# Fitting an antibody to the helices and strand of an enterococcal protein

Lysine, arginine and glutamate crowd this site, with small patches of alanine, valine, methionine and phenylalanine among them. A binder has to cover the greasy patches without stranding the neighboring charges away from water. It must do so across both helices and a β-strand.

The target is a heavy metal-binding domain-containing protein from Enterococcus, possibly just one domain of it: MRRFDDKYDEGKEAARRMKEIILSTGNINRSYVVRDVIYVAEKFTVDLFDAEVNVDEAMDAAKVHLQEKAARYGADAVINCHFDHEHHTENGQTHSQIFAYGTVVQFIQSTIGG

The starting binder is an antibody Fv: VH: DVQLQESGPGLVKPSQSLSLTCTVTGYVDISVYTWNWIRQFPGNKLEWMGYIFGKRLTNYNPSLKSRISITRDTSKNQFFLQLNSVTTEDTATYYCAITVLGYHYWGQGTLVTVSA VL: DIVLTQSPTIMSVSPGEKVTLTCSASSSVDPLYLYWYQQKPGSSPKVWIYSASKLASGVPARFSGSGSGTSYSLTISSMEAEDAASYFCLQNGNQPWTFGGGTKLELK

Predicted structure:
Amino acid sequence: MRRFDDKYDEGKEAARRMKEIILSTGNINRSYVVRDVIYVAEKFTVDLFDAEVNVDEAMDAAKVHLQEKAARYGADAVINCHFDHEHHTENGQTHSQIFAYGTVVQFIQSTIGG
Amino acid sequence: DVQLQESGPGLVKPSQSLSLTCTVTGYVDISVYTWNWIRQFPGNKLEWMGYIFGKRLTNYNPSLKSRISITRDTSKNQFFLQLNSVTTEDTATYYCAITVLGYHYWGQGTLVTVSA
Amino acid sequence: DIVLTQSPTIMSVSPGEKVTLTCSASSSVDPLYLYWYQQKPGSSPKVWIYSASKLASGVPARFSGSGSGTSYSLTISSMEAEDAASYFCLQNGNQPWTFGGGTKLELK
Repeated sequence: MRRFDDKYDEGKEAARRMKEIILSTGNINRSYVVRDVIYVAEKFTVDLFDAEVNVDEAMDAAKVHLQEKAARYGADAVINCHFDHEHHTENGQTHSQIFAYGTVVQFIQSTIGG
Repeated sequence: DVQLQESGPGLVKPSQSLSLTCTVTGYVDISVYTWNWIRQFPGNKLEWMGYIFGKRLTNYNPSLKSRISITRDTSKNQFFLQLNSVTTEDTATYYCAITVLGYHYWGQGTLVTVSA
Repeated sequence: DIVLTQSPTIMSVSPGEKVTLTCSASSSVDPLYLYWYQQKPGSSPKVWIYSASKLASGVPARFSGSGSGTSYSLTISSMEAEDAASYFCLQNGNQPWTFGGGTKLELK
């Protein structure tokens, strides 16, 4: 028995909130507190420089992974994000990685005097 | 809601290719979710086979080496598994699954038997 | 590969007893990406616990999850007949994604 539109699902809500987390490669024009520094290593079994591989999708995967980790903190944003890539061949297989990291922040409410 | 259904031949001969289709109903953002194939062997052992993200970005379990290919047809909301050079050890129930943190959808599974 | 080890393979428990299922990892796993699945015969696995400790929708409050690093557990405070099933842990924070071998929980 499930109610349409009224069903609460913590996992589904967590995924939705995760996607709302802002990623910035620089600062952000909001007051905030710093919660942590986070990092991800997004691994791929393809060469990211292969003409058939969509680099934008590989970057999107790394960005989602950052958002997933940031969600643990109830984050509003991850700022000063950096993205690095690496590839190597192991046992005849090409592997690629994107390392991504940044600072997890939560916005604070502006009050009198800003 | 999102629903997944696996389809394809239930019997495949050794040395041939196993091909399965996962048909997805409902909207799923391909730039957020990974679209996975997972199999369960006799004896209940589960193995993640790989995923596709977006239109063409794939990650595969190294245990399947170069035998596996995962592709998709976004116009039909489908994605596909091809496993080449199968042996009887590839007999399993094959599941498709769409996943992101905290939210996982699984199909009902389809049994594929590899035998002469 | 991160190997997830679940023991015992089969556990028989009387109604009302406390149950603790364990999942040991060969190297550290971020709790955010540690899952527990429940599977009943004839059905696909269902997410039961995600992020090590968060209950999936519809999971009874008698279930809980805990752990960090290489040691994780699923606890049922009081066993009920409907809890008899196989339970698998999964980590998907590292490639390849890996499952534990499962524990079949039976009602004694």

Every structure and every verdict on binding here comes from computation, not measurement. Binder residues carry H: or L: for the heavy or light chain, each numbered sequentially, and unprefixed residues belong to the target. Each step is compared with the baseline, the best design so far.

## The heavy-chain loops

Q: H:V32 in CDR-H1 rests against K19, and H:N59 in CDR-H2 hydrogen-bonds to the backbone of K43 and T45. What does H:V32→I + H:N59→Q do?

A: The pair is predicted to be tolerated, and the baseline stays. Isoleucine adds A15, while glutamine keeps the K43 bond and trades T45 for contact with F44. Gains and losses may cancel.

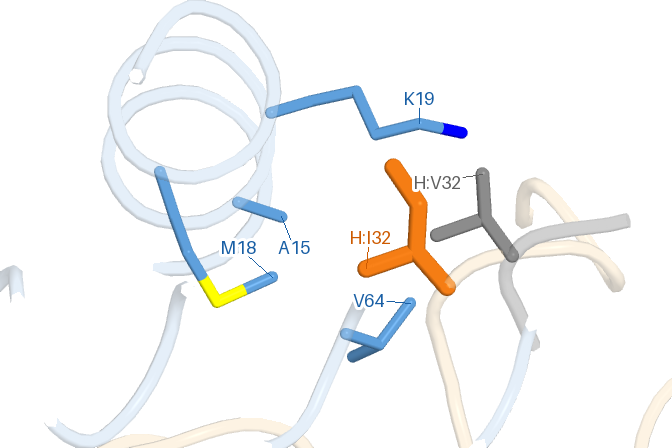
H:V32→I near A15, M18, K19 and V64, with the old side chain gray, the new one orange and target residues blue. The close-ups each come from a single predicted structure, whose polar contacts are dashed; the text goes by what most predictions agree on, which may be fewer bonds.

Q: H:T58 grazes T45 and V46, and H:G102 in CDR-H3 has no lasting contact. How does H:T58→V + H:G102→D fare?

A: This design is expected to be a stronger binder and becomes the baseline. Aspartate forms a salt bridge with R72, valine skims F44 and T45, and H:V32 picks up A15 and M18. The charge pair is a plausible cause, though neither swap is tested alone.

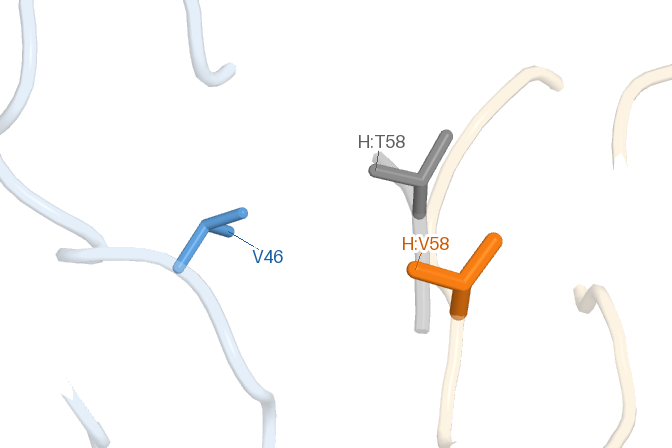
H:T58→V beside V46.

## CDR-L3 and the target's strand

Q: L:W97 in CDR-L3 stays clear of the target. Does L:W97→F matter?

A: The swap is predicted to be tolerated but is not kept. Phenylalanine makes no contact either, so ring size seems to matter little here.

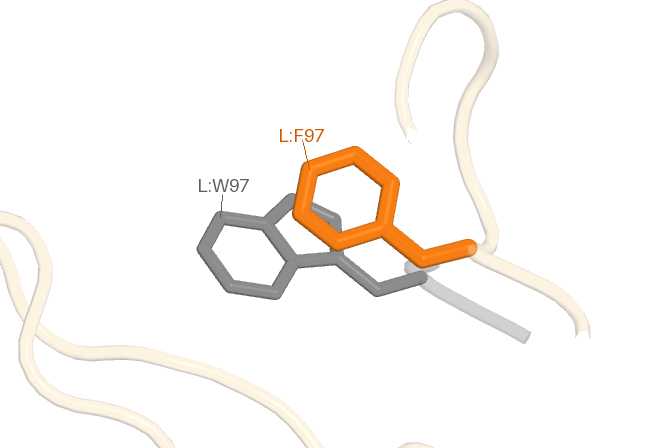
L:W97→F, with no target residue close enough to draw.

Q: In this baseline, H:N59 bonds to the K43 backbone. What about H:N59→Y?

A: Tyrosine is predicted to be advantageous and is carried forward. Its ring lies against K43, F44 and H95, while H:Y51 gains a hydrogen bond to E42 and H:K65 a backbone bond with Q93. Broader coverage probably outweighs the lost bond.

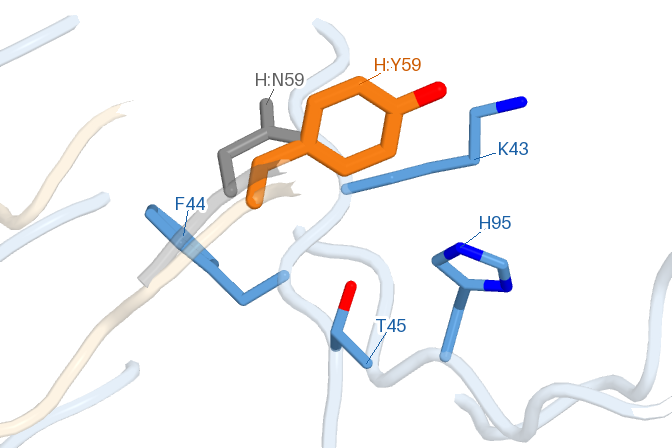
H:N59→Y among K43, F44, T45 and H95.

Q: L:G93 has no regular partner on the target. What comes of L:G93→D?

A: A weaker binder is expected, so glycine stays. Aspartate finds no partner, and L:Q95 loses a hydrogen bond to E42. The loop may need glycine's flexibility or small size.

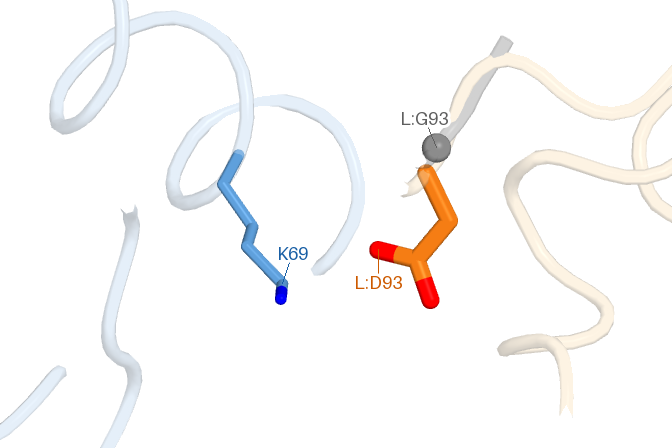
L:G93→D near K69.

Q: H:Y59 covers K43, F44 and H95, while L:P96 and L:W97 sit out of contact. How does H:Y59→S + L:P96→R + L:W97→F do?

A: The trio is predicted to be advantageous and sets a new baseline. Serine bonds to the K43 backbone, arginine only brushes K43, and phenylalanine remains out of contact. L:N94 now settles against A41 and bonds to its backbone, although the H:Y51 and H:K65 bonds disappear. CDR-L3 may fit the strand better, but no single swap can claim the credit.

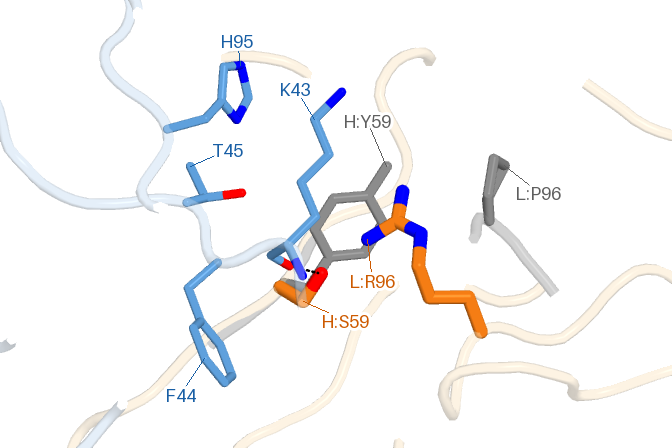
H:Y59→S and L:P96→R near K43, F44, T45 and H95.

## Side chains facing the helices and F44

Q: H:Y51 leans on F44, and H:F53 covers A61, V64 and H65. What happens with H:Y51→W + H:F53→Y?

A: The combination is predicted to be damaging and is dropped. Tryptophan still meets F44. The new tyrosine bonds to D60 and keeps A61 but leaves V64 and H65, perhaps a poor trade of buried surface for a polar contact.

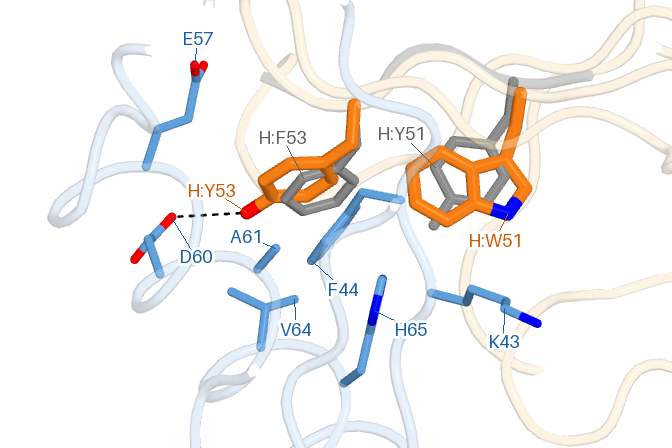
H:Y51→W and H:F53→Y with K43, F44, E57, D60, A61, V64 and H65.

Q: H:S59 bonds to the K43 backbone and H:Y105 touches Y8. In CDR-L1, L:Y33 bonds to E68 and lies along K69 and R72. What of H:S59→G + H:Y105→W + L:Y33→F?

A: Expect a much weaker binder, which leaves the baseline in place. The rings keep their packing, but the bonds from H:59 to K43 and L:33 to E68 vanish, as does L:N94's hold on A41. Losing the hydroxyls likely contributes.

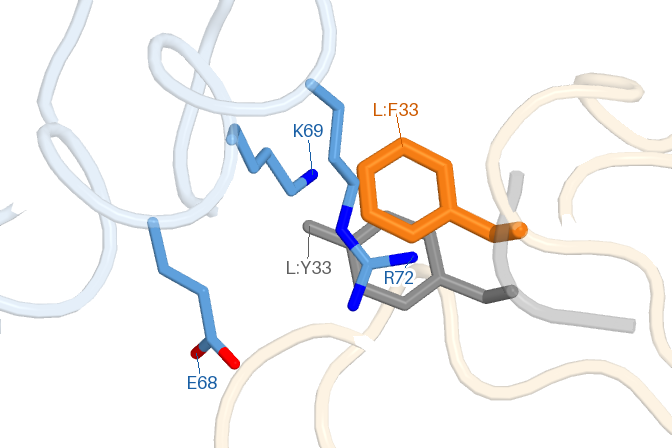
L:Y33→F beside E68, K69 and R72.

Q: H:Y60 rests on T45 and makes a backbone bond with it, while L:Y33 spans E68, K69 and R72. How does H:Y60→R + L:Y33→L compare?

A: These swaps are predicted to be damaging and are set aside. Arginine still touches and bonds to T45, but leucine retains only R72. That suggests the cost lies more with the light chain.

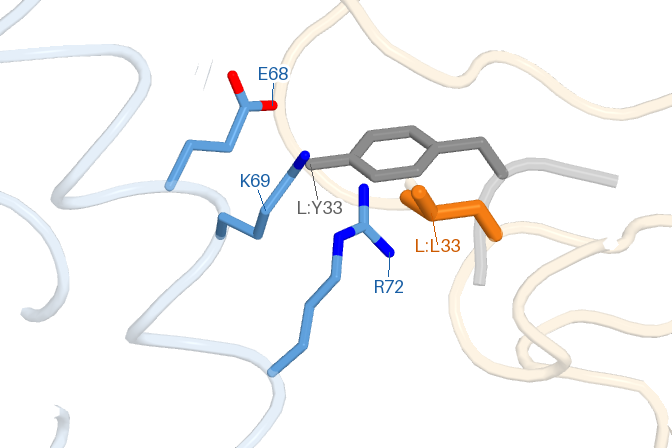
L:Y33→L beside E68, K69 and R72.

Q: H:L101 nestles against A14, M18 and E68 and has a backbone bond with R72. What does H:L101→M change?

A: Binding is predicted to be about the same, and leucine stays. Methionine keeps those contacts and adds A71, so the spot appears to accept either hydrophobic chain.

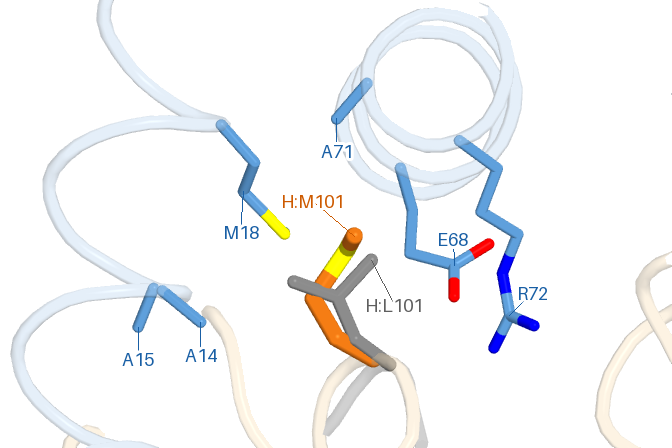
H:L101→M among A14, A15, M18, E68, A71 and R72.

Q: H:Y51 meets F44, and H:Y103 lies over E10, G11 and A14. What is the effect of H:Y51→F + H:Y103→F?

A: The result is expected to be a weaker binder and is not kept. Both rings hold their contacts, yet L:N94 leaves A41 and L:L32 loses its packing with R72. The local contacts do not explain why the hydroxyls would matter.

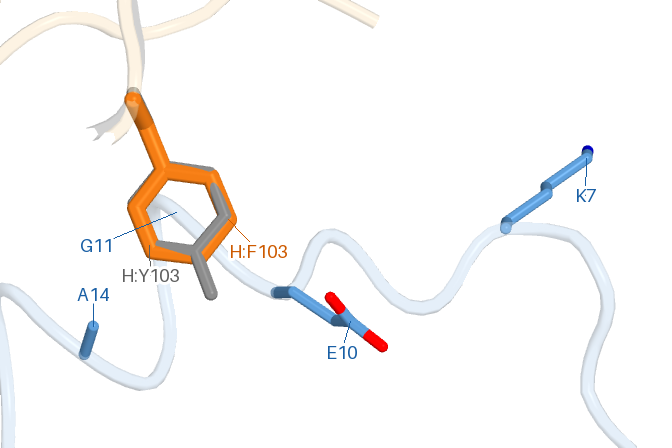
H:Y103→F near K7, E10, G11 and A14.

## CDR-H2 and the surrounding loops

Q: H:Y51 touches F44, H:F53 covers A61, V64 and H65, and H:Y60 holds T45. How does H:Y51→K + H:F53→M + H:Y60→N fare?

A: This set is predicted to be severely damaging and is discarded. Lysine leaves F44 and scarcely reaches E42, methionine gives up H65, and asparagine only grazes T45. The rings probably supplied surface that these replacements cannot.

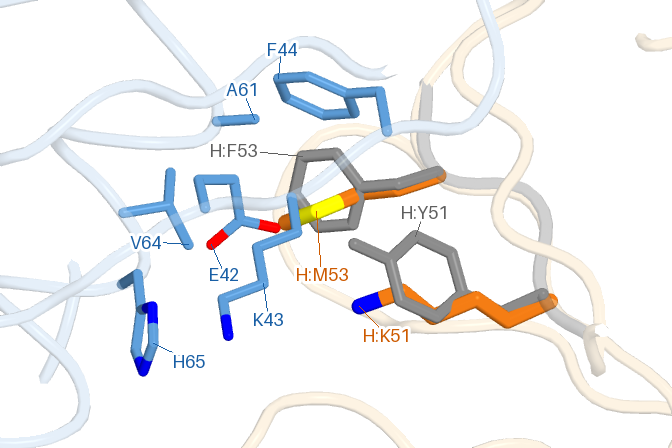
H:Y51→K and H:F53→M with E42, K43, F44, A61, V64 and H65.

Q: H:S59 bonds to the K43 backbone. What does H:S59→N, a return to the starting residue, do?

A: Asparagine is expected to give a weaker binder, so serine stays. The K43 bond survives, but H:F53 loses H65 and L:N94 loses A41. Since even tyrosine suited an earlier baseline, size alone is an unlikely explanation, and the fit with neighboring loops may matter.

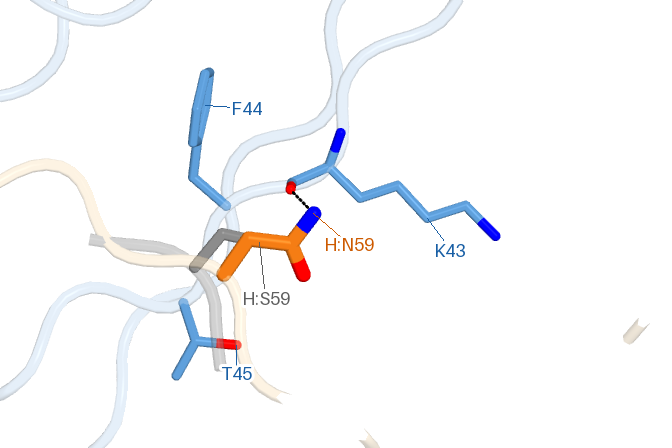
H:S59→N beside K43, F44 and T45.

Q: H:V58 lies against T45 in a backbone-to-backbone pairing, H:S59 bonds to K43, and L:R96 brushes K43. What about H:V58→T + H:S59→N + L:R96→L?

A: Together they are predicted to be damaging, and the baseline holds. Threonine loses the T45 pairing, asparagine keeps its bond, and leucine makes no contact. Asparagine was unfavorable alone, so the roles of the other swaps are uncertain.

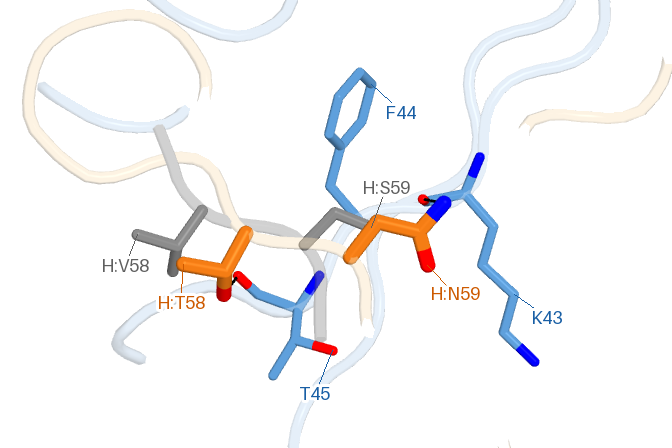
H:V58→T and H:S59→N along K43, F44 and T45.

Q: H:S59 bonds to K43, H:Y103 covers E10, G11 and A14, and H:Y105 touches Y8. What follows from H:S59→V + H:Y103→E + H:Y105→F?

A: A far weaker binder is expected, and none of the swaps is kept. Valine cannot make serine's side-chain bond, glutamate puts a negative charge beside E10, and phenylalanine shifts from Y8 to G11. Repulsion probably compounds the lost contacts.

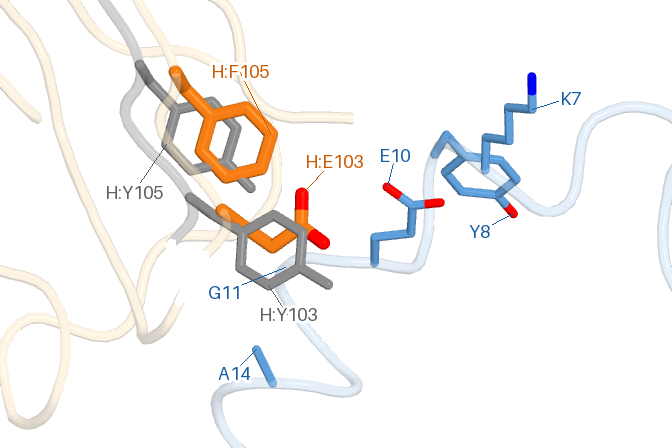
H:Y103→E and H:Y105→F near K7, Y8, E10, G11 and A14.

Q: H:S59 and H:Y60 hold the strand at K43 and T45. How does H:S59→D + H:Y60→H turn out?

A: The change is predicted to be damaging and goes no further. Aspartate hardly reaches K43 and forms no salt bridge, while histidine loses T45. The grip on the strand seems to loosen.

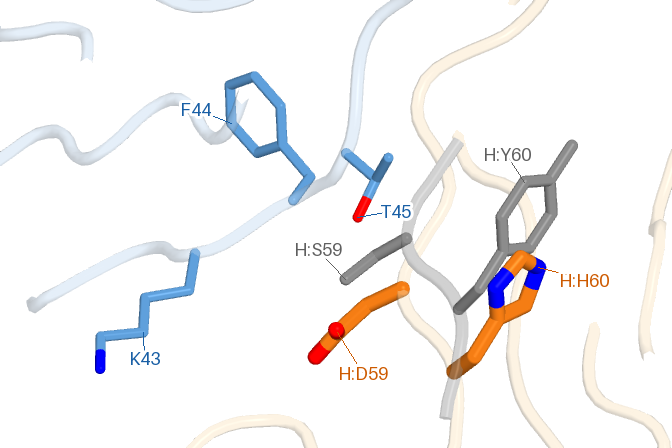
H:S59→D and H:Y60→H near K43, F44 and T45.

Q: H:Y51 sits against F44, and L:Y33 bonds to E68 alongside K69 and R72. What does H:Y51→I + L:Y33→H bring?

A: Heavy damage to binding is predicted, so both tyrosines stay. Isoleucine misses the target, and histidine keeps K69 and R72 but not the E68 bond. Both may be too short.

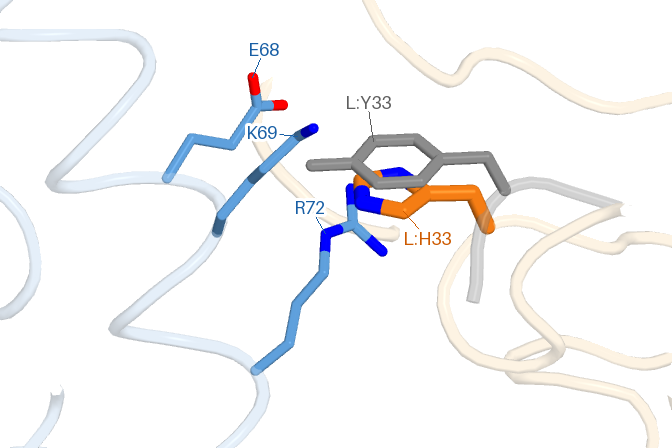
L:Y33→H beside E68, K69 and R72.

Q: H:Y27 in CDR-H1 skims K12, while H:L57 sits among F44, E57 and A58. What about H:Y27→Q + H:L57→N?

A: This variant is expected to be a weaker binder and is rejected. Glutamine still skims K12. Asparagine bonds to the E57 backbone but gives up leucine's packing, likely a poor exchange in a greasy spot between strand and helix.

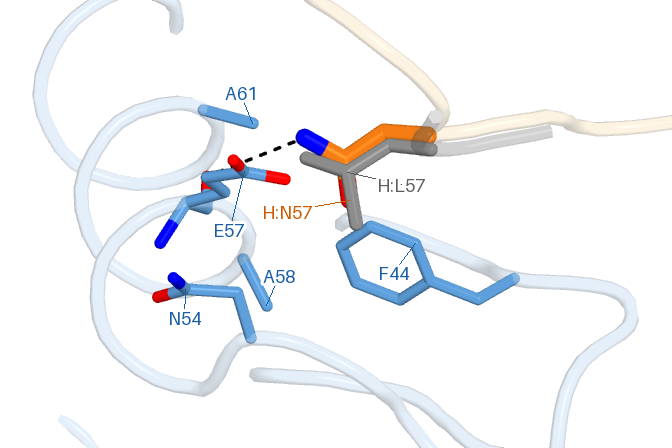
H:L57→N near F44, N54, E57, A58 and A61.

## The whole interface

The best design comes from step six and is expected to be a much stronger binder than the start, with a confidently modelled interface. It carries H:T58→V + H:N59→S + H:G102→D + L:P96→R + L:W97→F.

Its sequence is: VH: DVQLQESGPGLVKPSQSLSLTCTVTGYVDISVYTWNWIRQFPGNKLEWMGYIFGKRLVSYNPSLKSRISITRDTSKNQFFLQLNSVTTEDTATYYCAITVLDYHYWGQGTLVTVSA VL: DIVLTQSPTIMSVSPGEKVTLTCSASSSVDPLYLYWYQQKPGSSPKVWIYSASKLASGVPARFSGSGSGTSYSLTISSMEAEDAASYFCLQNGNQRFTFGGGTKLELK

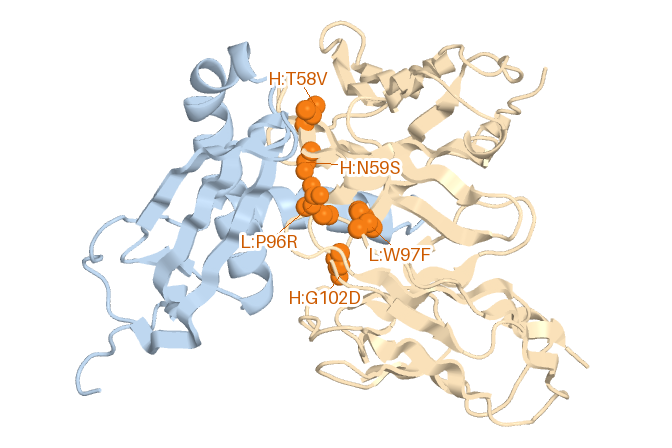
The final complex, with the target pale blue, the binder pale orange and side chains that differ from the start as orange spheres.

## What this target wants

Along the strand, the predictions favor H:V58 and H:Y60 against T45, L:N94 against A41, and H:S59 bonding to the K43 backbone. Serine beats asparagine in the final setting, while tyrosine did so before CDR-L3 changed.

Around F44 and the adjoining helix, they favor aromatic H:Y51 and H:F53 with hydrophobic H:L57. In CDR-H3, either leucine or methionine suits H:101 against A14 and M18, with H:Y103 over E10, G11 and A14. L:Y33 offers a ring for K69 and R72 and a hydroxyl for E68. H:D102 arrived in a favorable pair, though its salt bridge to R72 is not evident in the final model.

The predictions argue against aspartate at L:93, a negative charge beside E10, a polar residue at H:57, and shortening the contact tyrosines or removing their hydroxyls. Apart from L:93, these warnings rest on combined swaps, so they are less certain for any one position.